# Nanobody contacts with a helix and strand of a Nocardia DUF1902 protein

A surface that mixes carboxylates with small, weakly polar residues poses a chemical problem: a binder must cover the latter without stripping water from charges it cannot pair. The site on this DUF1902 domain-containing protein from Nocardia was such a surface, formed by a helix, a strand and the loop between them. All structures and effects on binding reported here were computed, and none was measured.

Target sequence: MDDIDRHVQLSAIRVQWSAPDRTFVASTDQYPGITYQDESSLAAMSGLVETIHHRIDAGGTGAA

Starting nanobody: EVQLVESGGGLVQAGESLRLSCAASGSIDSIISMGWYRQPPGKQREGVAAIFYRGTTLYAESVKGRFAISKANAKNTVYLQMNSLRPEDTAVYYCKVDEIDGIYWGQGTQVTVSS

Computed backbone of the complex, before any changes:
């Protein structure tokens, strides 16, 4: 399984282009309301995973 | 609020090196990523390198093997070591910090690489 992350299913991450922002926006239904965007789709995905981990470390989202 | 202080830009000859620094200050417990973006003359801004909360790094293909990003967590500072500089690396380089309450950009530092 490519998803070695305990909290994030990597295969369930969506990355969509936002023309107004000229960025890729990453999201997942596992953690609604958390997004991350960047000019690189790989950076958008990585940033989403890192944001989720930060939220869990700082007090959790209740999803873990 | 987060404030960013960039330093390290300048004029160099092709093949030389520069090191950029960006120190983040303020209420900064929540940094998700720190990175460098550049805007070449007459072009759109593009991503150069990023380092994330858990230490993962990413690089634009055009700079892989020449540039290295690092951070000093205790100082909330990100560095970009730029080696083997080329004229096409000429740009204004911007520090970007993404934290839970917002995205912050530095004022930019000029890097000029002459042949």
């Amino acid at each position: 399984m490519d998803d070695i992350d305990r909290h994030v299913q990597l295969s369930a991450i969506r990355v969509q282009w936002s023309a107004p922002d000229r960025t890729f926006v990453a999201s997942t239904d596992q953690y609604p309301g958390i997004t991350y965007q960047d000019e690189s789709s790989l950076a958008a995905m990585s940033g989403l995973v890192e944001t989720i981990h930060h939220r869990i470390d700082a007090g959790g989202t209740g999803a873990a | 609020e987060v404030q960013l202080v960039e330093s390290g830009g300048g004029l160099v000859q092709a093949g030389e090196s520069l090191r950029l620094s960006c120190a983040a200050s303020g209420s900064i417990d929540s940094i998700i990523s720190m990175g460098w973006y550049r805007q070449p003359p007459g072009k759109q801004r593009e991503g150069v390198a990023a380092i994330f909360y858990r230490g993962t790094t990413l690089y634009a293909e055009s700079v892989k093997g020449r540039f290295a990003i690092s951070k000093a967590n205790a100082k909330n500072t990100v560095y970009l070591q730029m080696n083997s500089l080329r004229p096409e690396d000429t740009a204004v380089y911007y520090c970007k910090v993404d934290e839970i309450d917002g995205i912050y950009w530095g004022q930019g530092t000029q890097v000029t690489v002459s042949s």

Numbering runs sequentially along each chain and follows no antibody scheme. At the start, the nanobody's CDR2 and part of CDR1 lay along the helix, while CDR1, CDR3 and framework residues met the strand and loop. Each round edited the reference, meaning the best binder so far.

## CDR1 and CDR2 along the helix

Round 1 put phenylalanine in place of Ile32 and aspartate in place of Tyr53, and was predicted to impair binding severely. In CDR1, Ile32 had rested against target Glu50, Thr51 and His54. In CDR2, Tyr53 had covered target His53, His54 and Asp57, hydrogen-bonding to the last. The variant could not be placed reliably, perhaps because the ring crowded the helix or the new carboxylate repelled Asp57.

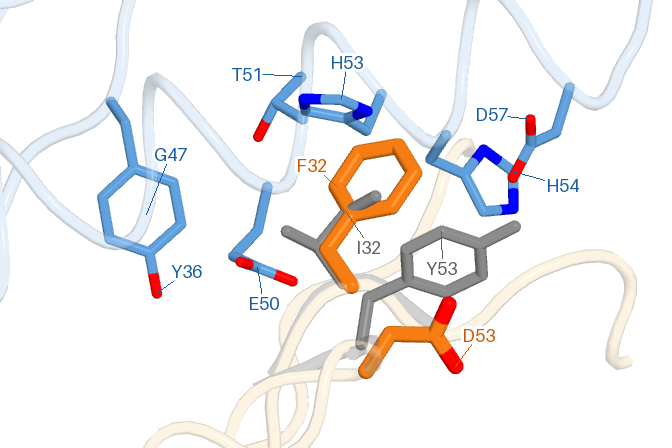
Phe32 and Asp53 overlaid on the earlier pose near target Glu50, His54 and Asp57, with old side chains gray, new ones orange and target residues blue. Each close-up shows one of several predicted models, with close polar atoms joined by dashes; a bond that most other predictions lack is treated as absent in the text.

With valine in place of Ile31, alanine in place of Ser33 and serine in place of Tyr53, round 2 was far inferior by the score. Ile31 had no consistent contact, but CDR1 Ser33 had hydrogen-bonded to target Tyr36. Alanine lacks that hydroxyl, and serine is too short to replace a tyrosine ring. Either loss could explain the uncertain pose.

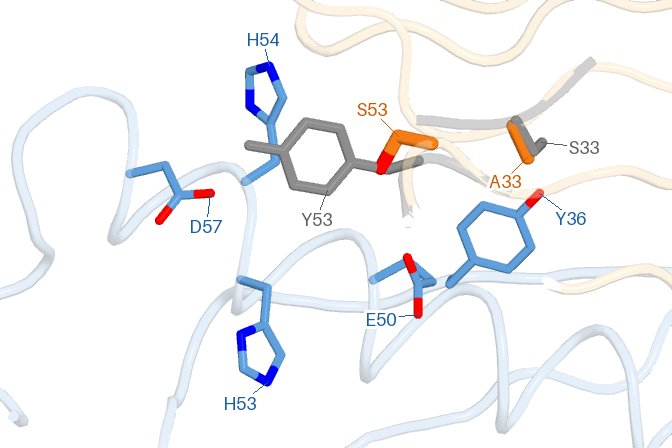
Ser53 and Ala33 overlaid on the earlier pose near target Tyr36, His53 and Asp57.

In round 3, tyrosine in place of Asp29 and asparagine in place of Ile31 were predicted to weaken binding. Asp29 had only grazed target His54, and Ile31 had no lasting partner, so the contacts did not explain why the pose became unreliable.

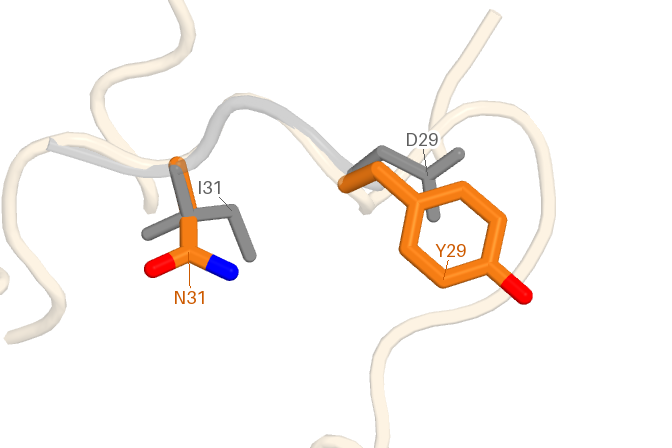
Tyr29 and Asn31, with no target residue close enough to be drawn.

Round 4 combined glycine in place of Asp29, alanine in place of Ile31 and proline in place of Ile32, and a large loss of binding was predicted. No dependable pose emerged. Of these residues, only Ile32 had packed firmly on the target helix, although glycine and proline may also have reshaped CDR1.

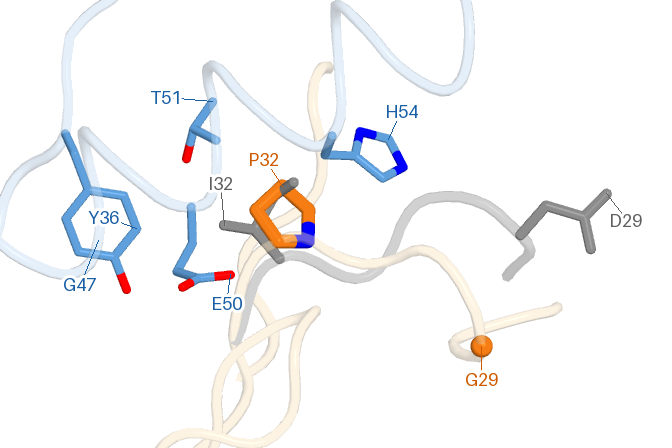
Pro32 and Gly29 with target Glu50, Thr51 and His54.

## CDR3 and the flanks of the site

Round 5 introduced valine in place of Ile100 and glycine in place of Asp101, which were predicted to improve binding. Ile100 had brushed target His54 and Arg55, whereas valine brushed only His54. Position 101 had no regular partner before or after. The contacts offered no explanation, though shedding a negative charge may have suited this acidic target. Both CDR3 edits entered the reference.

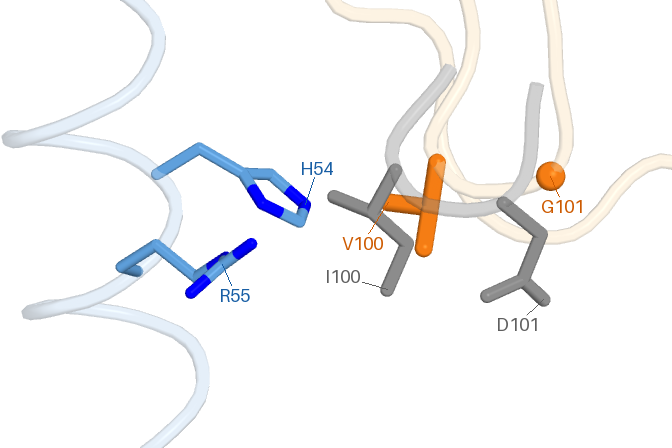
Val100 and Gly101 with target His54 and Arg55.

Leucine in place of Ile32, tyrosine in place of Leu58 and glutamate in place of Asp98 made round 6 much inferior by the score. Ile32 had packed against target Thr51 and His54, CDR2 Leu58 against target Leu42 and Ala43, and CDR3 Asp98 against target Tyr36. Each edit altered the shape of a packed side chain, and the unresolved pose could not be traced to any one of them.

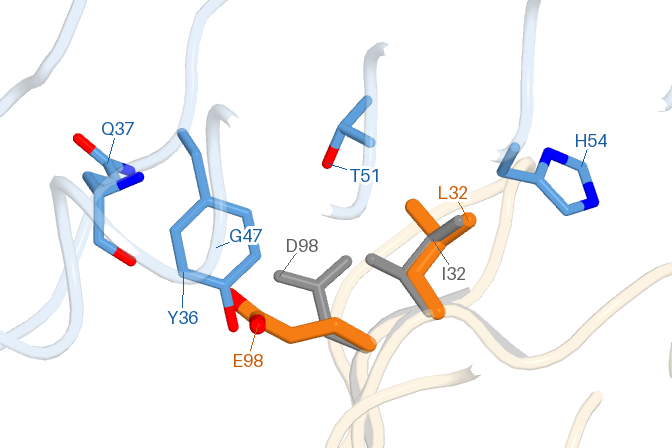
Leu32 and Glu98 overlaid on the earlier pose near target Tyr36, Thr51 and His54.

Round 7 tested threonine in place of Arg54 and phenylalanine in place of Leu58. Binding was predicted to weaken sharply, and the pose was uncertain. CDR2 Arg54 had formed salt bridges with target Asp5 and Glu50, hydrogen-bonded to target His53 and laid its long chain against the helix. Threonine offers neither that charge nor that reach, and phenylalanine may have been too bulky beside target Leu42 and Ala43.

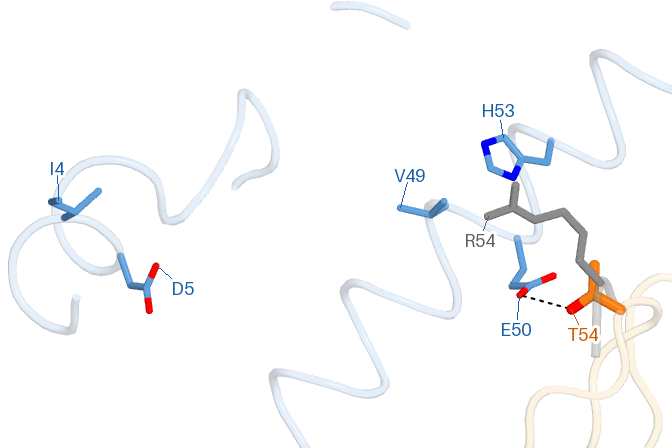
Thr54 with target Asp5, Glu50 and His53.

In round 8, arginine in place of Ser30, aspartate in place of Ser33 and phenylalanine in place of Tyr53 were predicted to impair binding greatly. Ser30 had hydrogen-bonded to target His54, Ser33 to target Tyr36 and Tyr53 to target Asp57. All these hydroxyls were removed together, which plausibly cost the variant a well-defined pose even though a ring remained at 53.

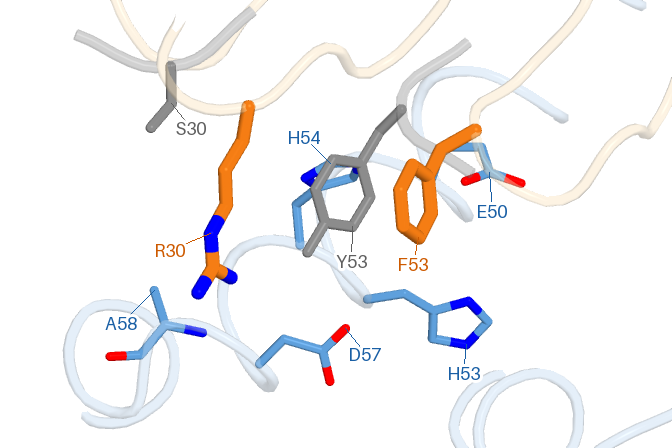
Phe53 and Arg30 with target His53, His54 and Asp57.

Round 9 placed arginine in place of Lys96, serine in place of Asp98 and valine in place of Ile103, and was superior by the score. Lys96 had formed a salt bridge with target Asp38. Arginine preserved it and added hydrogen bonds to target Tyr36 and the backbone of target Gln37, as its broad guanidinium group allows. Ser98 still lay against Tyr36, now without a negative charge, and position 103 remained out of steady contact. The new bonds were a likely but unisolated cause, and all three CDR3 edits were carried forward.

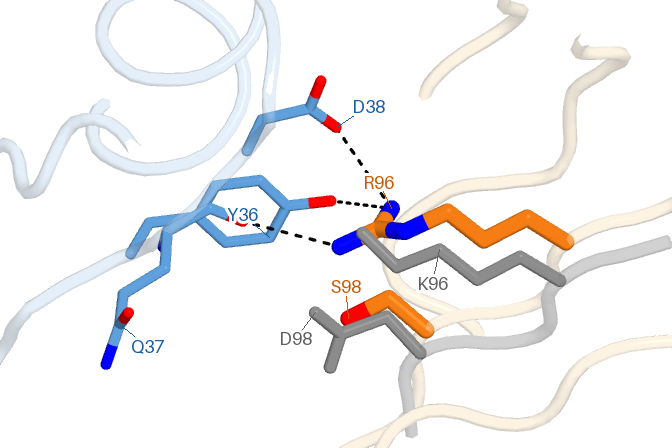
Arg96 and Ser98 with target Tyr36, Gln37 and Asp38.

## The middle of the helix and the neighboring strand

Histidine in place of Phe52 and serine in place of Arg96, in round 10, were predicted to weaken binding drastically. CDR2 Phe52 had covered target Ala43, Ser46, Gly47 and Glu50, where small side chains leave room for a flat ring. Histidine is smaller and more polar, and serine could not replace the arginine's salt bridge to the strand. No reliable pose was found.

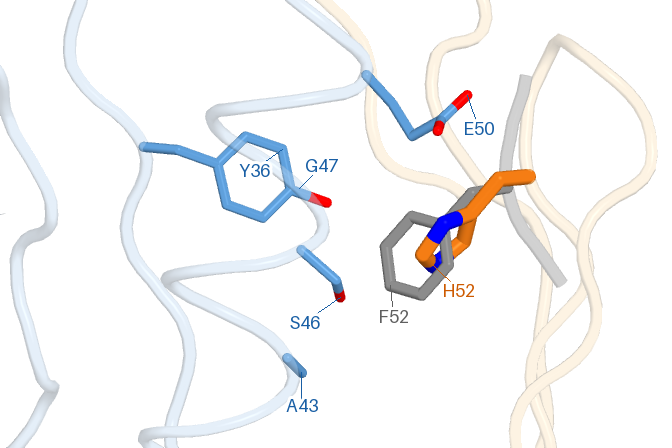
His52 with target Ala43, Ser46, Gly47 and Glu50.

Round 11, with valine in place of Phe52 and isoleucine in place of Leu58, scored as far inferior and yielded no trustworthy pose. Both positions stayed hydrophobic, so shape was the likelier problem. Valine probably left the surface around target Gly47 uncovered, while isoleucine, branching nearer the backbone, may have fitted target Leu42 and Ala43 poorly.

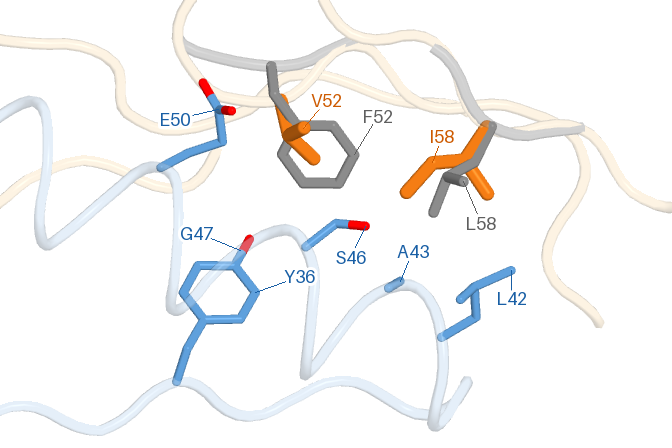
Val52 and Ile58 overlaid on the earlier pose near target Leu42, Ala43 and Gly47.

Tyrosine in place of Phe52 and serine in place of Gly102 followed in round 12 and were predicted to strengthen binding. The ring still covered target Ser46, Gly47 and Glu50, though no longer Ala43, and its hydroxyl showed no hydrogen bond. Ser102, in CDR3, had no consistent contact. Elsewhere, binder Ser98 gained a hydrogen bond to target Tyr36, and framework Tyr37 shifted its packing from target Asp38 to Glu39. A small resettling of the interface may therefore have helped. This variant became the reference.

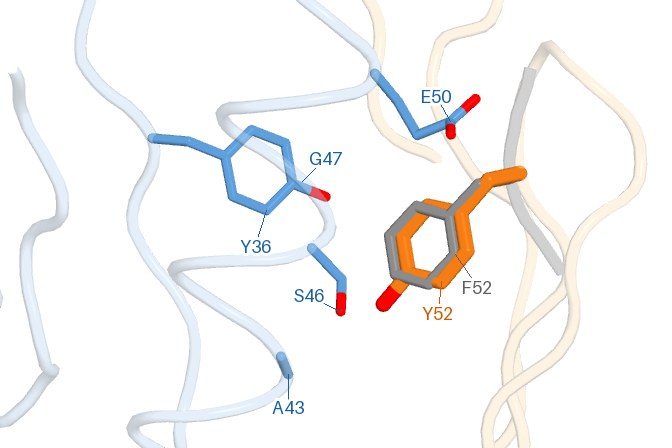
Tyr52 with target Ser46, Gly47 and Glu50.

Round 13 brought arginine in place of Tyr53, isoleucine in place of Leu58 and arginine in place of Ser98, and binding was predicted to suffer heavily. Arginine might in principle pair with target Asp57, but it gave up the ring that lay on target His53 and His54. At 98, a long cation replaced a small hydroxyl bonded to target Tyr36, close to the binder's own Arg96. With the packing on target Leu42 also altered, the poorly defined pose had several possible causes.

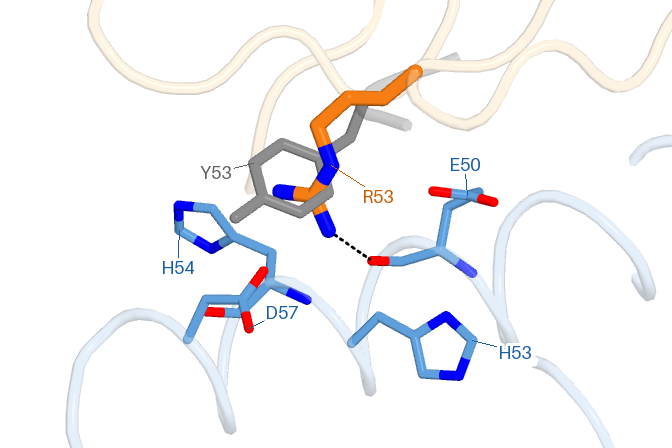
Arg53 with target His53, His54 and Asp57.

In round 14, phenylalanine in place of Tyr52, serine in place of Tyr53 and serine in place of Arg96 proved greatly inferior by the score. Phenylalanine at 52 had supported a pose in earlier references, so the failure to find one more likely reflected the serines, which removed side-chain contacts around target Asp57 and Asp38 at once.

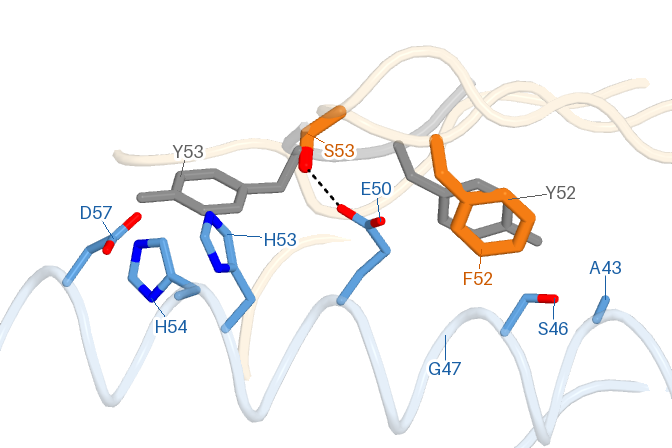
Phe52 and Ser53 with target Gly47, Glu50, His53 and Asp57.

## Around target Glu50, His54 and Asp38

Round 15 used leucine in place of Arg54 and threonine in place of Val100, and was predicted to impair binding. Leucine kept the packing on target Glu50 and His53 and the backbone hydrogen bond to Glu50, and also reached target Ile4. However, the salt bridge to Glu50 and the hydrogen bond to His53 disappeared. Thr100, like valine, only skimmed the helix, suggesting that added nonpolar contact did not repay the loss of arginine's polar bonds.

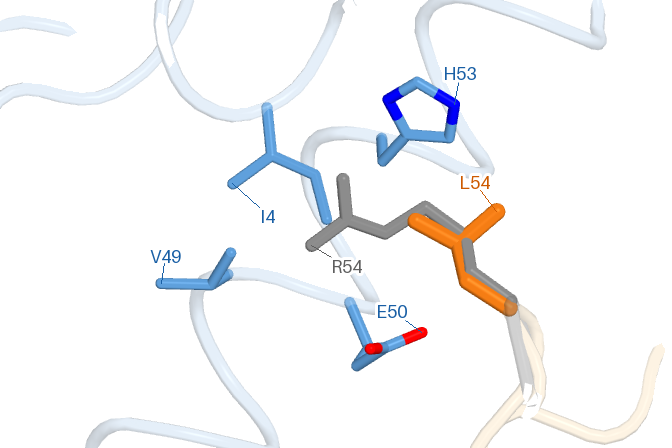
Leu54 with target Ile4, Glu50 and His53.

For round 16, leucine in place of Ile32 and arginine in place of Tyr52 were predicted to weaken binding markedly. Both original residues had packed against target Glu50, and the variant had no clear pose. A flexible cation was probably a poor substitute for a ring over target Ser46 and Gly47, although leucine at 32 could also have contributed.

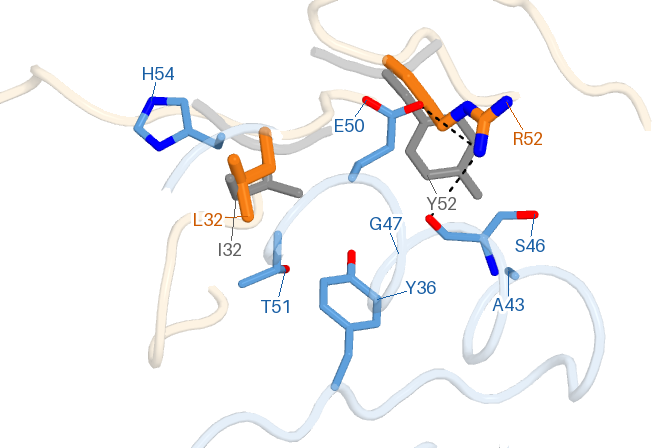
Leu32 and Arg52 with target Gly47, Glu50, Thr51 and His54.

Lysine in place of Arg96 and leucine in place of Val100 left round 17 inferior by the score. Lysine retained the salt bridge to target Asp38 but lost the hydrogen bonds to target Tyr36 and the Gln37 backbone, while Leu100 packed more fully on target His54. Together with round 9, this suggested that arginine supplied more than charge, though neither round isolated it.

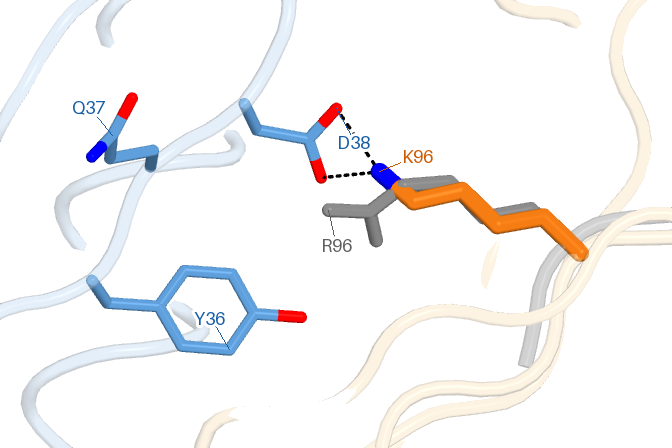
Lys96 with target Tyr36, Gln37 and Asp38.

Round 18 set glutamate in place of Arg96 and phenylalanine in place of Val100, and severe impairment of binding was predicted. The pose could not be established. Glutamate would face target Asp38 with a like charge, and a large ring may have crowded the helix near target Thr51 and His54, which valine had only brushed.

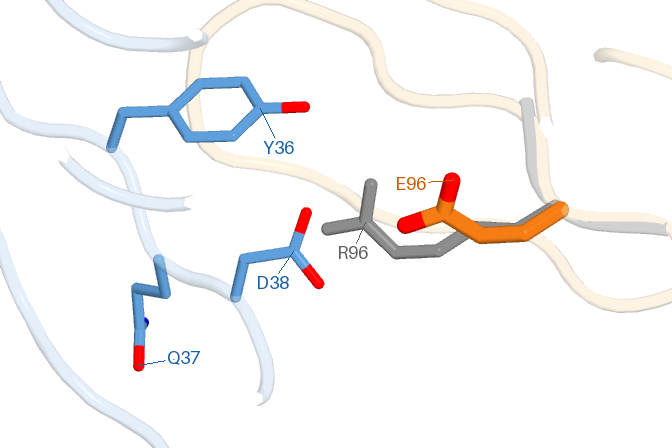
Glu96 overlaid on the earlier pose near target Tyr36, Gln37 and Asp38.

## The complex as a whole

The best design was the round 12 variant, carrying Tyr52, Arg96, Ser98, Val100, Gly101, Ser102 and Val103. It was far superior to the start by the score, and its interface was predicted with moderate confidence.

Final nanobody: EVQLVESGGGLVQAGESLRLSCAASGSIDSIISMGWYRQPPGKQREGVAAIYYRGTTLYAESVKGRFAISKANAKNTVYLQMNSLRPEDTAVYYCRVSEVGSVYWGQGTQVTVSS

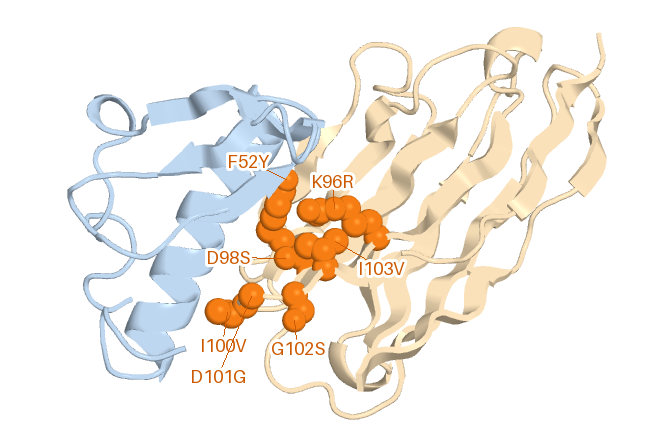
The final complex, with the target pale blue, the binder pale orange and side chains that differ from the start as orange spheres.

## What the target asks of a binder

Along the target helix, the predictions favored a six-membered aromatic ring at binder position 52 over Ser46 and Gly47, tyrosine at 53 against His53, His54 and Asp57, and arginine at 54 paired with Glu50. Binder Ile32 and Leu58 supplied aliphatic packing on either side.

At the target strand, they favored arginine at binder position 96, pairing with Asp38 and bonding to Tyr36 and the Gln37 backbone, with serines at 33 and 98 beside Tyr36. Framework Tyr37 and Arg45, never edited, engaged target Asp38 and Glu39.

Because edits always came in groups, these preferences remain inferences. The predictions argued against shrinking the rings at binder positions 52 and 53, removing the positive charges at 54 and 96, placing carboxylates opposite the target's own, and assuming that Ile32 or Leu58 would accept another hydrophobic shape. The outlying CDR3 positions 100 to 103 appeared more accommodating, and the favored design had small, uncharged residues there.